# Binder variants against a putative pre-16S rRNA nuclease

The target is a putative pre-16S rRNA nuclease from Gammaproteobacteria.

Target sequence: MVNILGIDYGEKYIGYAVGNDISLTSSTQGTIIYKNQKKLFQEIEDLVNEWEVKLIILGLPINMDDTESKMSKEVRGFKEKIEKSLNIECKLHDERLSSFEAKHQMDMIKKNKTQPNPGIDALAAKVILESWLREKSKNV

Starting minibinder sequence: SAAYDKIKDAAIDAVFDALADPNFDKDEQVKTIFGYLLQAIALGALTDDQKGFFRRLLLIVAYRDPENREKLQKVFSAVGNGDYDGIRAVINN

Computed backbone of the complex, before any changes:
Amino acid sequence: MVNILGIDYGEKYIGYAVGNDISLTSSTQGTIIYKNQKKLFQEIEDLVNEWEVKLIILGLPINMDDTESKMSKEVRGFKEKIEKSLNIECKLHDERLSSFEAKHQMDMIKKNKTQPNPGIDALAAKVILESWLREKSKNV
Amino acid sequence: SAAYDKIKDAAIDAVFDALADPNFDKDEQVKTIFGYLLQAIALGALTDDQKGFFRRLLLIVAYRDPENREKLQKVFSAVGNGDYDGIRAVINN
């Protein structure tokens, strides 16, 4: 069993989810508020160490016509920086919605109205990670 | 802006309400989220953070709704590109 960290990159808010390759689900998720690059990489390193993460999956918001968006270019830059900083493999996962199905796990996410961004970034990271896990299981 | 923040909060509430309701109408959720996106665009061009927010909402909605996936994918891409005429065309089609 390998723990895998999914990331939904954003300039102000970074969503994350931790899951594994056996259950194909994520049970731990949250949001990091961007302060500076050093603090962001420290928070990600803390997650990697806490959960013994072996792989990071980073959502790639590429255009439907395969061209780069402004955000997808930023994500590629972030991938290079995180790999160098943390010496951990990071794979991009295409966010184009080619193989999605409804999951009961989403129905169990507790509503949190007290946060400025109450878990939407975390939910997006969960979707990204679980989409990748499911796609990988089909190709094994 | 205060107007955008109200739209954002309402869209978040709609998504969480749907997550809590096993009988929620998926077509109504899509209509509701598209309505909030159109309201946000009416305030002006979306900033990069605002595009990211709506892309995240659309990802979550699409994850639960394979029947509306093609329409959601078209809007998802158009949001990323800032293609507001494309967004309106898909939603009103």
């Amino acid at each position: 069993m390998v723990n895998i960290l999914g990331i939904d990159y954003g300039e102000k808010y970074i969503g994350y989810a931790v899951g594994n390759d056996i259950s194909l689900t994520s049970s731990t998720q949250g949001t990091i508020i961007y302060k500076n690059q050093k603090k962001l990489f420290q928070e990600i390193e803390d997650l990697v160490n806490e959960w013994e993460v072996k792989l990071i999956i980073l959502g790639l918001p590429i255009n439907m016509d395969d061209t780069e968006s402004k955000m997808s270019k930023e994500v590629r830059g972030f991938k290079e920086k995180i790999e160098k900083s943390l010496n951990i493999e990071c794979k991009l996962h295409d966010e184009r919605l080619s193989s999605f199905e409804a999951k009961h796990q989403m129905d169990m996410i507790k509503k949190n109205k007290t946060q400025p961004n109450p878990g939407i970034d975390a939910l997006a990271a969960k979707v990204i990670l679980e989409s990748w896990l499911r796609e990988k299981s089909k190709n094994v | 802006s205060a107007a955008y923040d109200k739209i954002k909060d309402a869209a978040i509430d709609a998504v969480f309400d749907a997550l809590a309701d096993p009988n929620f109408d998926k077509d109504e959720q899509v209509k509701t989220i598209f309505g909030y996106l159109l309201q946000a665009i009416a305030l002006g061009a979306l900033t990069d953070d605002q595009k990211g927010f709506f892309r995240r909402l659309l990802l979550i909605v699409a994850y639960r709704d394979p029947e509306n996936r093609e329409k959601l994918q078209k809007v998802f891409s158009a949001v990323g590109n800032g293609d507001y005429d494309g967004i309106r065309a898909v939603i009103n089609n």

All structures and changes in binding reported here are computed predictions, not measurements.

## Helices 3 and 4 across the target surface

The starting binder is the first template. Asp48Trp replaces a helix 3 aspartate that forms a salt bridge with target Lys70. The binder carrying this edit is predicted to underperform the template by a wide margin. No reliable complex emerges; losing the charge pair and adding a bulky ring may both contribute.

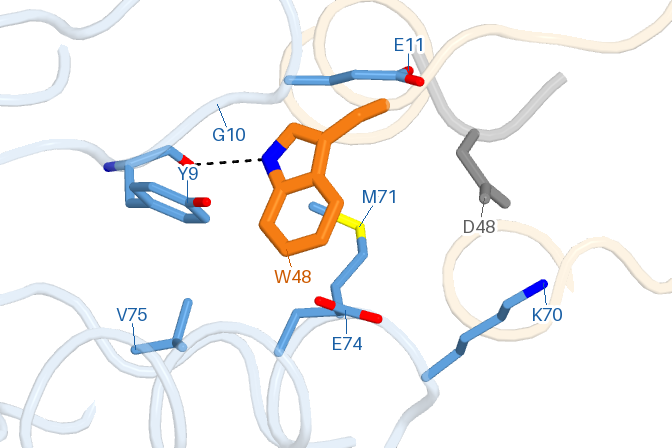
Binder edit Asp48Trp near target Glu11, Lys70 and Glu74, with the old side chain gray, the new one orange and target residues blue. Dashes in these pictures mark polar contacts in a single prediction; some don't hold up in repeat predictions, and the text doesn't count them.

Lys8Met and Ile60Gln come together. Binder Lys8, in helix 1, has no steady target contact, whereas Ile60, in helix 3, rests against target Ile120, Leu123 and Ala124. The predicted call is far worse binding. The binder cannot be placed with confidence. A polar amide plausibly suits this hydrophobic patch poorly, although the edits are not separated.

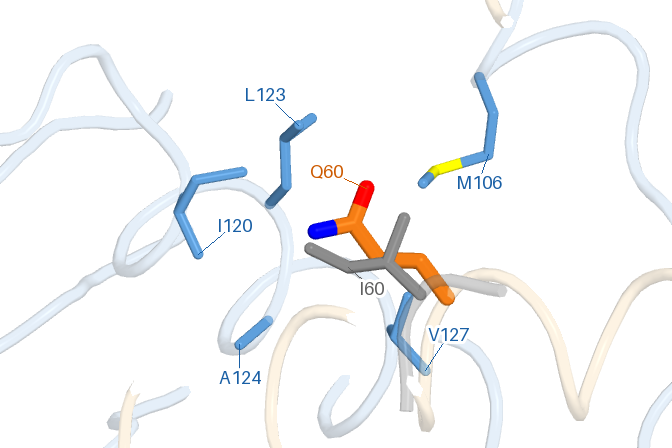
Ile60Gln, laid onto the template's pose, near target Ile120, Leu123 and Ala124.

Phe76Lys replaces a helix 4 ring that only grazes target Glu95. Scoring suggests better binding, and this variant becomes the template. Lys76 forms a salt bridge with that glutamate, the likely source of the gain. Elsewhere, binder Arg55 engages target Asp8 and the Tyr9 backbone, while some contacts with target Leu97 and Phe100 lapse.

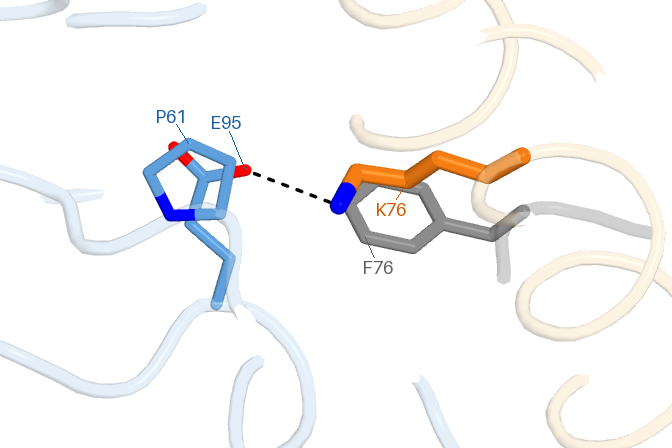
Phe76Lys near target Pro61 and Glu95.

Asp49Phe and Leu57Val alter helix 3 residues that lie against target Tyr13 and Ile120, respectively. With both edits in place, binding is expected to increase, and both are carried forward. Each position keeps its partner, while binder Tyr63 and Arg69 gain packing against target Leu97. Phenylalanine may suit an aromatic neighbour better than aspartate does, and valine remains hydrophobic, but neither edit can be credited alone.

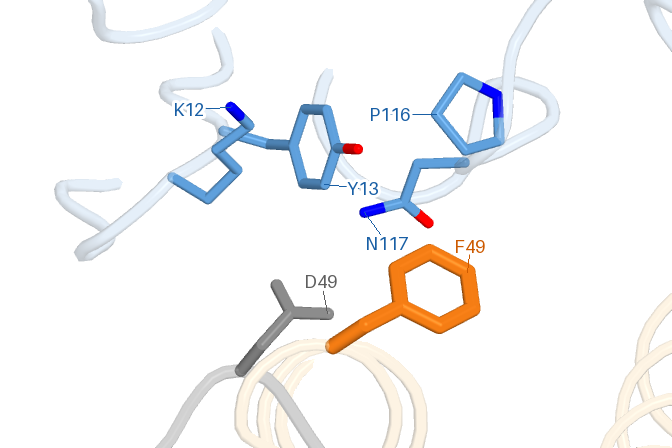
Asp49Phe near target Lys12, Tyr13 and Pro116.

## Helix 3 and the start of helix 4

Leu59Arg changes a helix 3 leucine nestled among target Glu95, Leu97, Ala124, Val127 and Ile128. The edit weakens predicted affinity, so the template stands. Arg59 forms salt bridges with target Asp8 and Glu95 but lacks the contacts with Leu97 and Ala124. The new charge pairs apparently do not repay the cost of placing a charge in a largely nonpolar site.

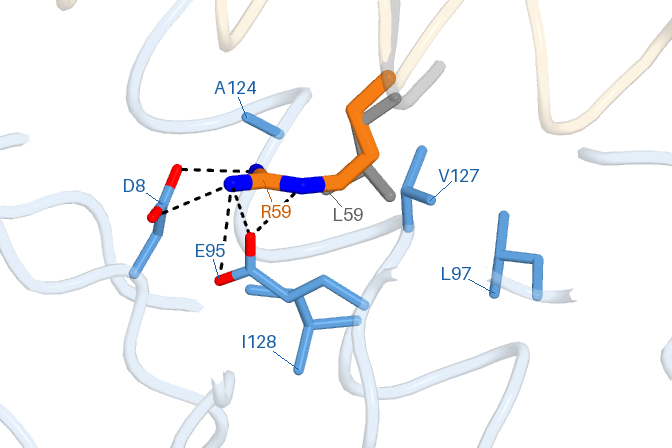
Leu59Arg near target Asp8, Glu95, Leu97 and Ile128.

Arg56Glu reverses a charge in helix 3. The arginine pairs with target Asp8 and Asp121, hydrogen-bonds to the Tyr13 backbone and lies along Ile120 and Ala124. The binder carrying this edit is predicted to fall far short of the template. Its placement is uncertain, but glutamate would probably be repelled by the aspartates that arginine attracts.

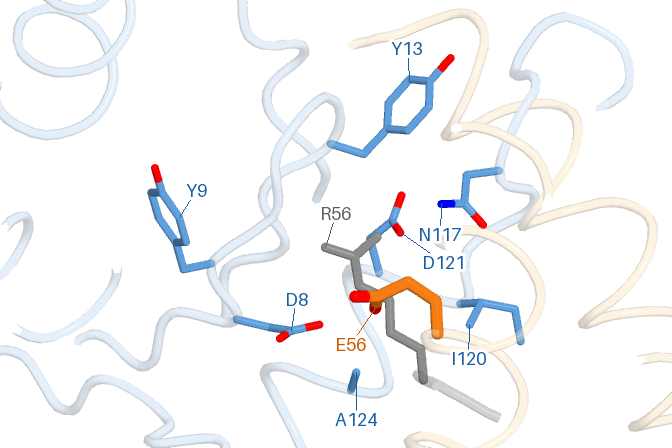
Arg56Glu, laid onto the template's pose, near target Asp8, Tyr13 and Asp121.

Phe53Ser and Tyr63Trp alter two aromatic residues of helix 3. Phe53 touches target Ile120, and binder Tyr63 sits among target Leu97, Phe100, Ala102, Val127 and Ser131. The computed verdict is much poorer binding. No dependable pose is found. Serine would give up hydrophobic packing and tryptophan may crowd its site, so either could be responsible.

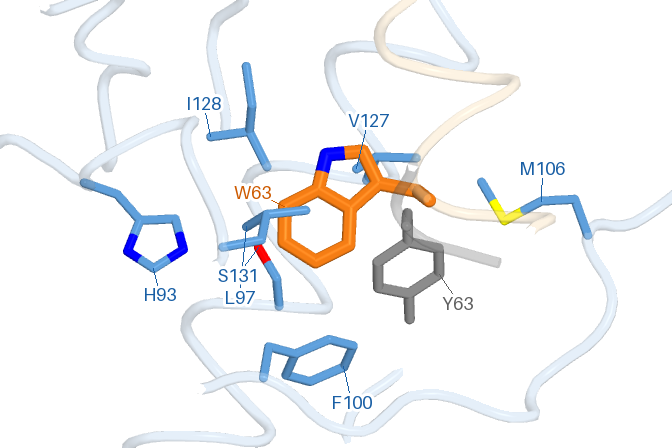
Tyr63Trp, laid onto the template's pose, near target Leu97, Phe100 and Val127.

Pro66Phe replaces a proline early in helix 4 that lightly brushes target Ala102. Scoring suggests a large loss of binding. The bound arrangement is unresolved, and so slight a contact does not explain the result. Proline may help shape the start of the helix, or there may be no room for a phenyl ring.

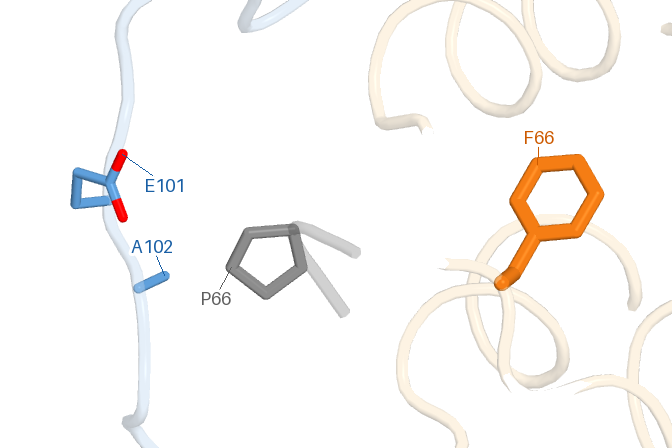
Pro66Phe, laid onto the template's pose, near target Glu101 and Ala102.

Ile60Trp enlarges the binder residue facing target Ile120, Leu123 and Ala124. Binding is expected to drop sharply relative to the template. The variant has no trustworthy pose. Taken with the earlier glutamine variant, this suggests that the site needs a side chain of modest size as well as hydrophobic character.

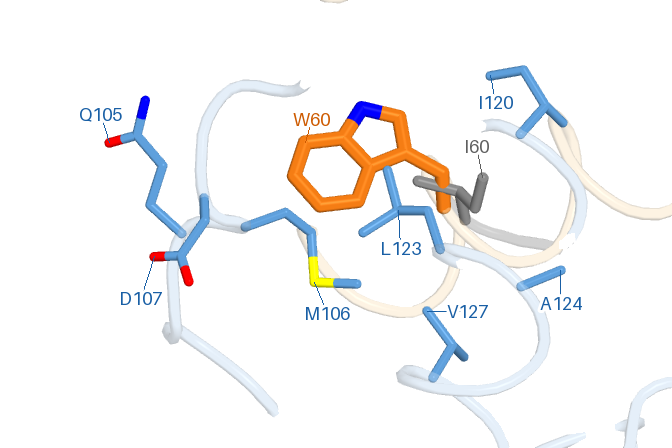
Ile60Trp, laid onto the template's pose, near target Ile120, Leu123, Ala124 and Val127.

Arg55Leu and Tyr63Val both fall in helix 3. Arg55 forms a salt bridge with target Asp8 and a hydrogen bond to the target's Tyr9 backbone, while Tyr63 occupies the site around target Leu97, Phe100 and Val127. Together the edits greatly weaken predicted affinity. No clear binding mode remains. Leucine cannot make the polar bonds and valine lacks the ring's reach, but their shares of the loss are unknown.

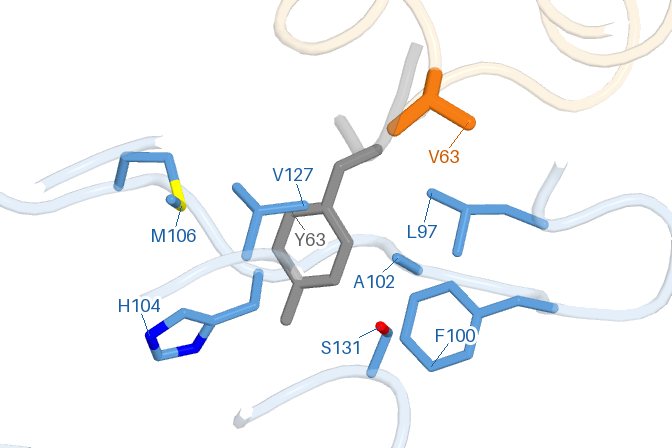
Tyr63Val, laid onto the template's pose, near target Leu97, Phe100, Val127 and Ser131.

Glu70Leu replaces a helix 4 glutamate in marginal contact with target Met64. The binder carrying it is modelled as far inferior to the template. It settles into no convincing pose, and the contacts do not explain why.

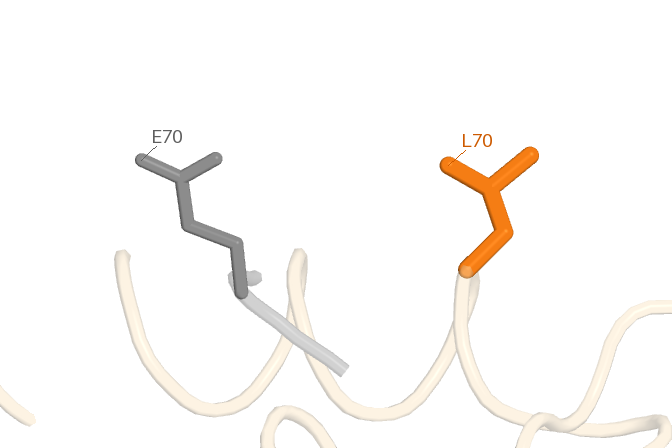
Glu70Leu, laid onto the template's pose, with no target residue near enough to be drawn.

## The face toward the target loops

Leu59Arg returns, now with Asn81Asp. Binder Leu59 lies in the mostly nonpolar site around target Leu97 and Ile128, and Asn81, in helix 4, hydrogen-bonds to target Asn63. The predicted call is far worse binding. The complex is poorly defined. Because Leu59Arg alone costs less, Asn81Asp probably adds to the penalty, perhaps by removing a hydrogen-bond donor.

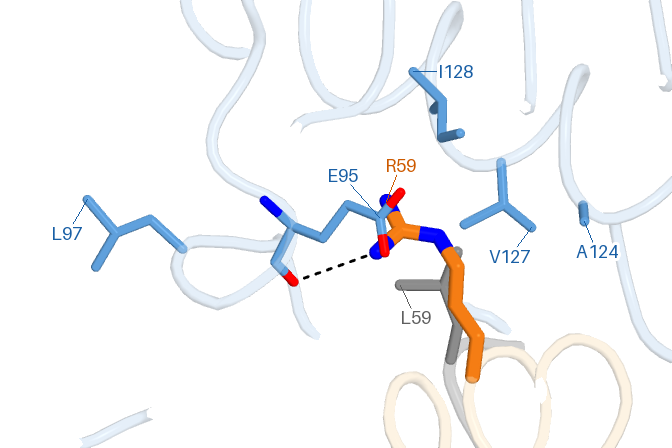
Leu59Arg near target Glu95, Leu97, Val127 and Ile128.

Tyr63Trp is next made alone, replacing the ring that contacts target Leu97, Phe100, Ala102, Val127 and Ser131. Scoring suggests much poorer binding. The pose shifts, Trp63 retains only target Val127, and binder Arg56 and Val57 lose their packing against target Ile120. The larger ring seems to unseat helix 3. This edit could account for the earlier result with Phe53Ser, whose own effect remains unknown.

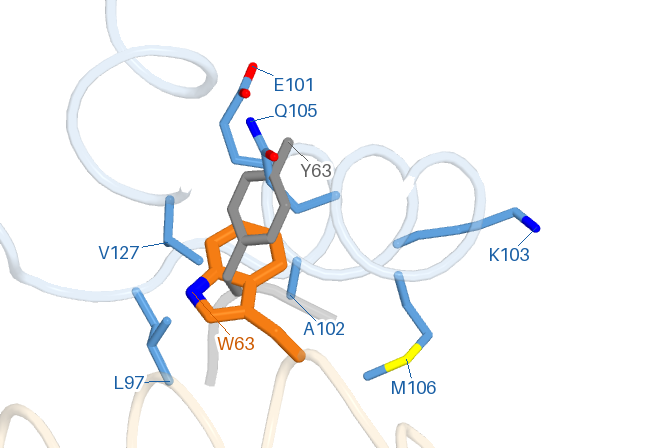
Tyr63Trp near target Leu97, Ala102 and Val127.

Tyr63Gln puts a flexible amide in place of the same ring, which spans the target's Leu97 loop and Val127 helix. Binding is expected to decrease greatly. Gln63 hydrogen-bonds to target Gln105 but loses the ring's packing, and binder Gln73 loses its bonds to the target backbone. Tryptophan, glutamine and the paired valine edit together suggest that tyrosine's particular shape matters here.

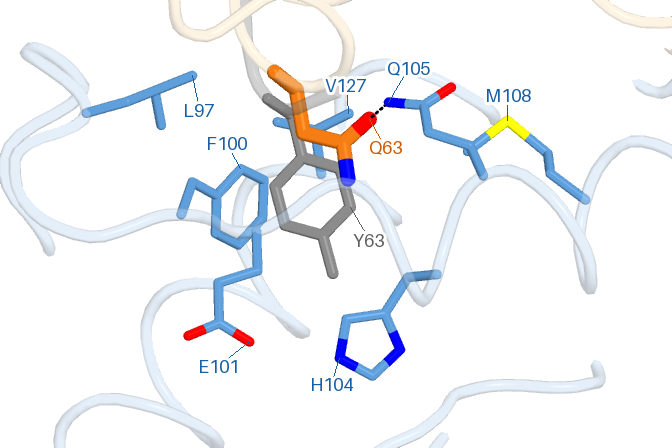
Tyr63Gln near target Leu97, Phe100, Gln105 and Val127.

Arg69Trp replaces a helix 4 arginine that leans on target Leu97 and hydrogen-bonds to the target backbone at Leu97 and Phe100. The edit severely weakens predicted affinity. No pose is well supported; a rigid indole probably cannot reproduce arginine's reach and hydrogen bonding.

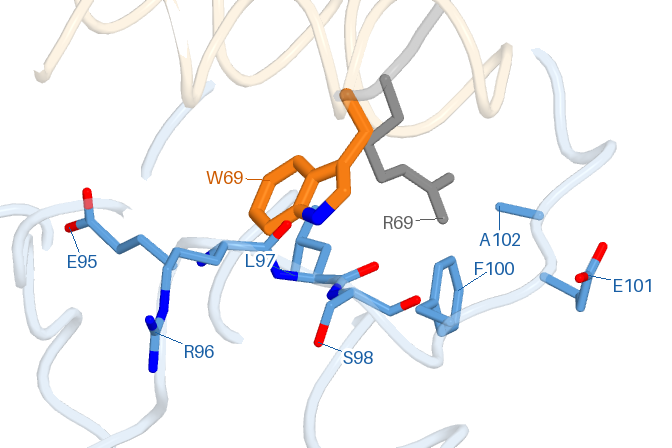
Arg69Trp, laid onto the template's pose, near target Leu97, Phe100 and Glu101.

Phe49Asp restores the starting residue where the binder meets target Tyr13, and Lys76Ala shortens the side chain paired with target Glu95. The binder carrying both is predicted to trail the template by a long way. Its position on the target is uncertain. Loss of aromatic packing, of the salt bridge, or of both may be the cause.

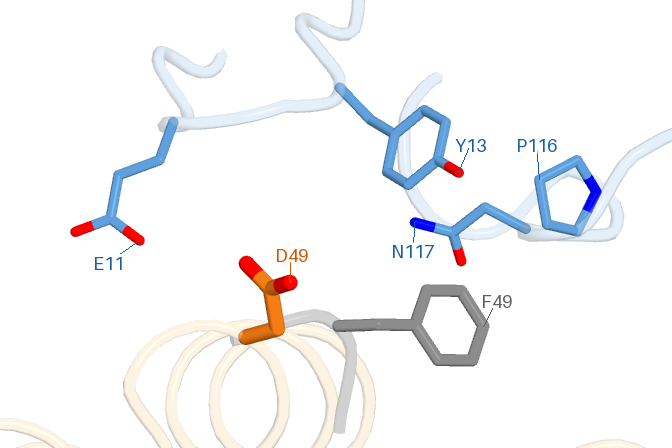
Phe49Asp, laid onto the template's pose, near target Glu11 and Tyr13.

Gln73Val replaces a helix 4 glutamine that touches target Met64 and Arg96 and hydrogen-bonds to the target backbone at Glu95 and Arg96. The computed verdict is better binding, and the variant becomes the template. Val73 keeps the packing without the hydrogen bonds, while binder Asp48, Pro66 and Lys76 settle against target Glu11, Ala102 and Glu95, respectively. A compact nonpolar side chain may let the surfaces fit more closely.

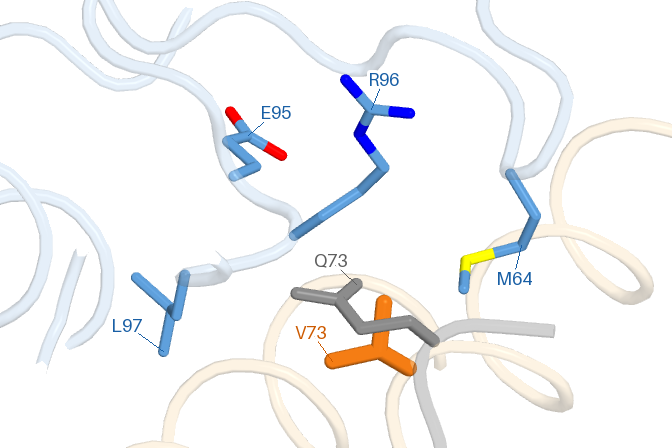
Gln73Val near target Met64, Glu95 and Arg96.

Asp48Glu lengthens a helix 3 acid that now lies against the like-charged target Glu11. Scoring suggests essentially unchanged binding, and the template is retained. Glu48 stays near the same glutamate, so any repulsion presumably persists.

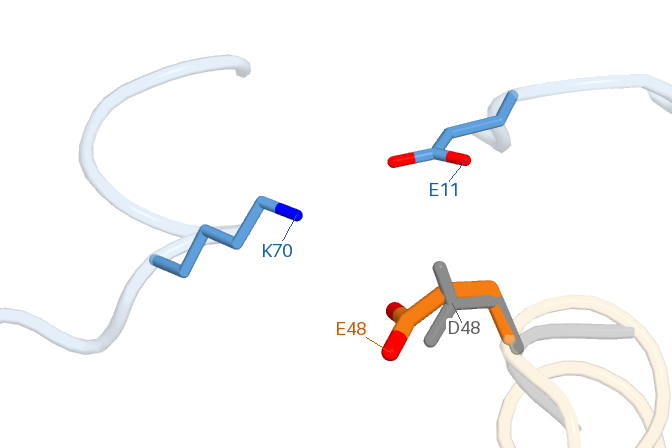
Asp48Glu near target Glu11 and Lys70.

Lys76Gln neutralises the helix 4 lysine that rests on target Glu95 and forms a salt bridge with it. Binding is expected to decrease relative to the template. Gln76 scarcely reaches the glutamate, although binder Asp48 gains a salt bridge with target Lys70 and binder Ser77 bonds to the backbone of target Met64. As with phenylalanine at this position, the missing positive charge is the likely handicap.

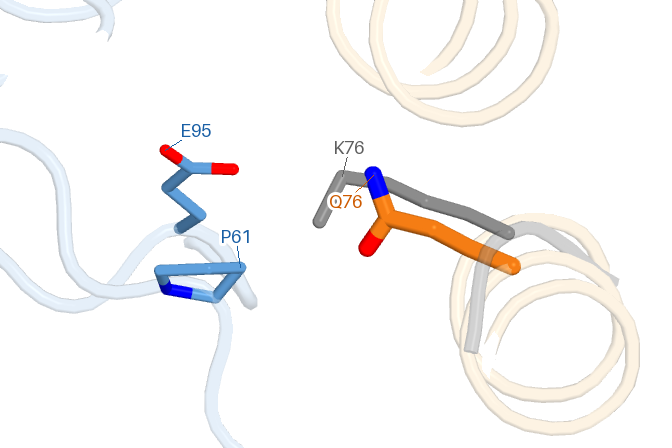
Lys76Gln near target Pro61 and Glu95.

## The whole interface

The best design carries Asp49Phe, Leu57Val, Gln73Val and Phe76Lys, and is predicted to bind far better than the start.

Its sequence: SAAYDKIKDAAIDAVFDALADPNFDKDEQVKTIFGYLLQAIALGALTDFQKGFFRRVLLIVAYRDPENREKLVKVKSAVGNGDYDGIRAVINN

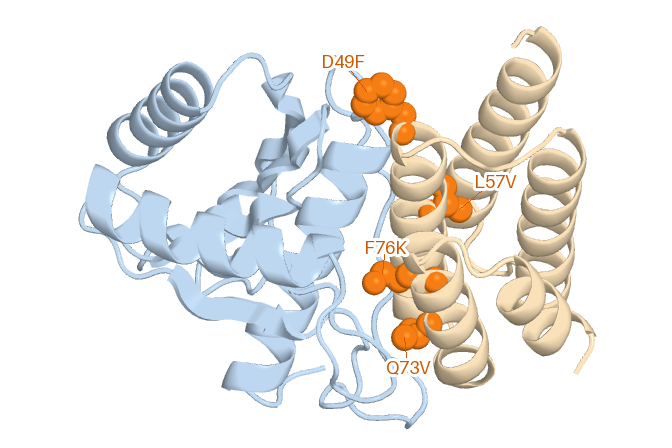
The final complex, with the target pale blue, the binder pale orange and side chains that differ from the start as orange spheres.

The predictions favor a closely fitted hydrophobic face against the target helix running from Ile120 to Ser131. Binder positions 59 and 60 suit medium aliphatic side chains, and position 63 suits tyrosine, which also reaches target Leu97 and Phe100. Binder Phe53, Val57 and nonpolar residues of helix 1 extend this face, while Phe49 ends up against target Lys12.

Beside this face, the predictions favor positive charges opposite the target's acids: binder Arg56 for target Asp8 and Asp121, binder Lys76 for target Glu95, and probably binder Arg55 for target Asp8 and Glu95. In helix 4 they also favor Pro66, Arg69 for hydrogen bonding to the target backbone, a compact valine at 73 and, for unclear reasons, Glu70. Binder position 48 accepts either acid.

They disfavor bulky aromatics at binder positions 48, 60, 66 and 69, arginine at 59, an acid at 56, loss of the charge at 76, and each tested replacement of Tyr63. An added salt bridge or hydrogen bond is not expected to help when it comes at the expense of the central hydrophobic packing.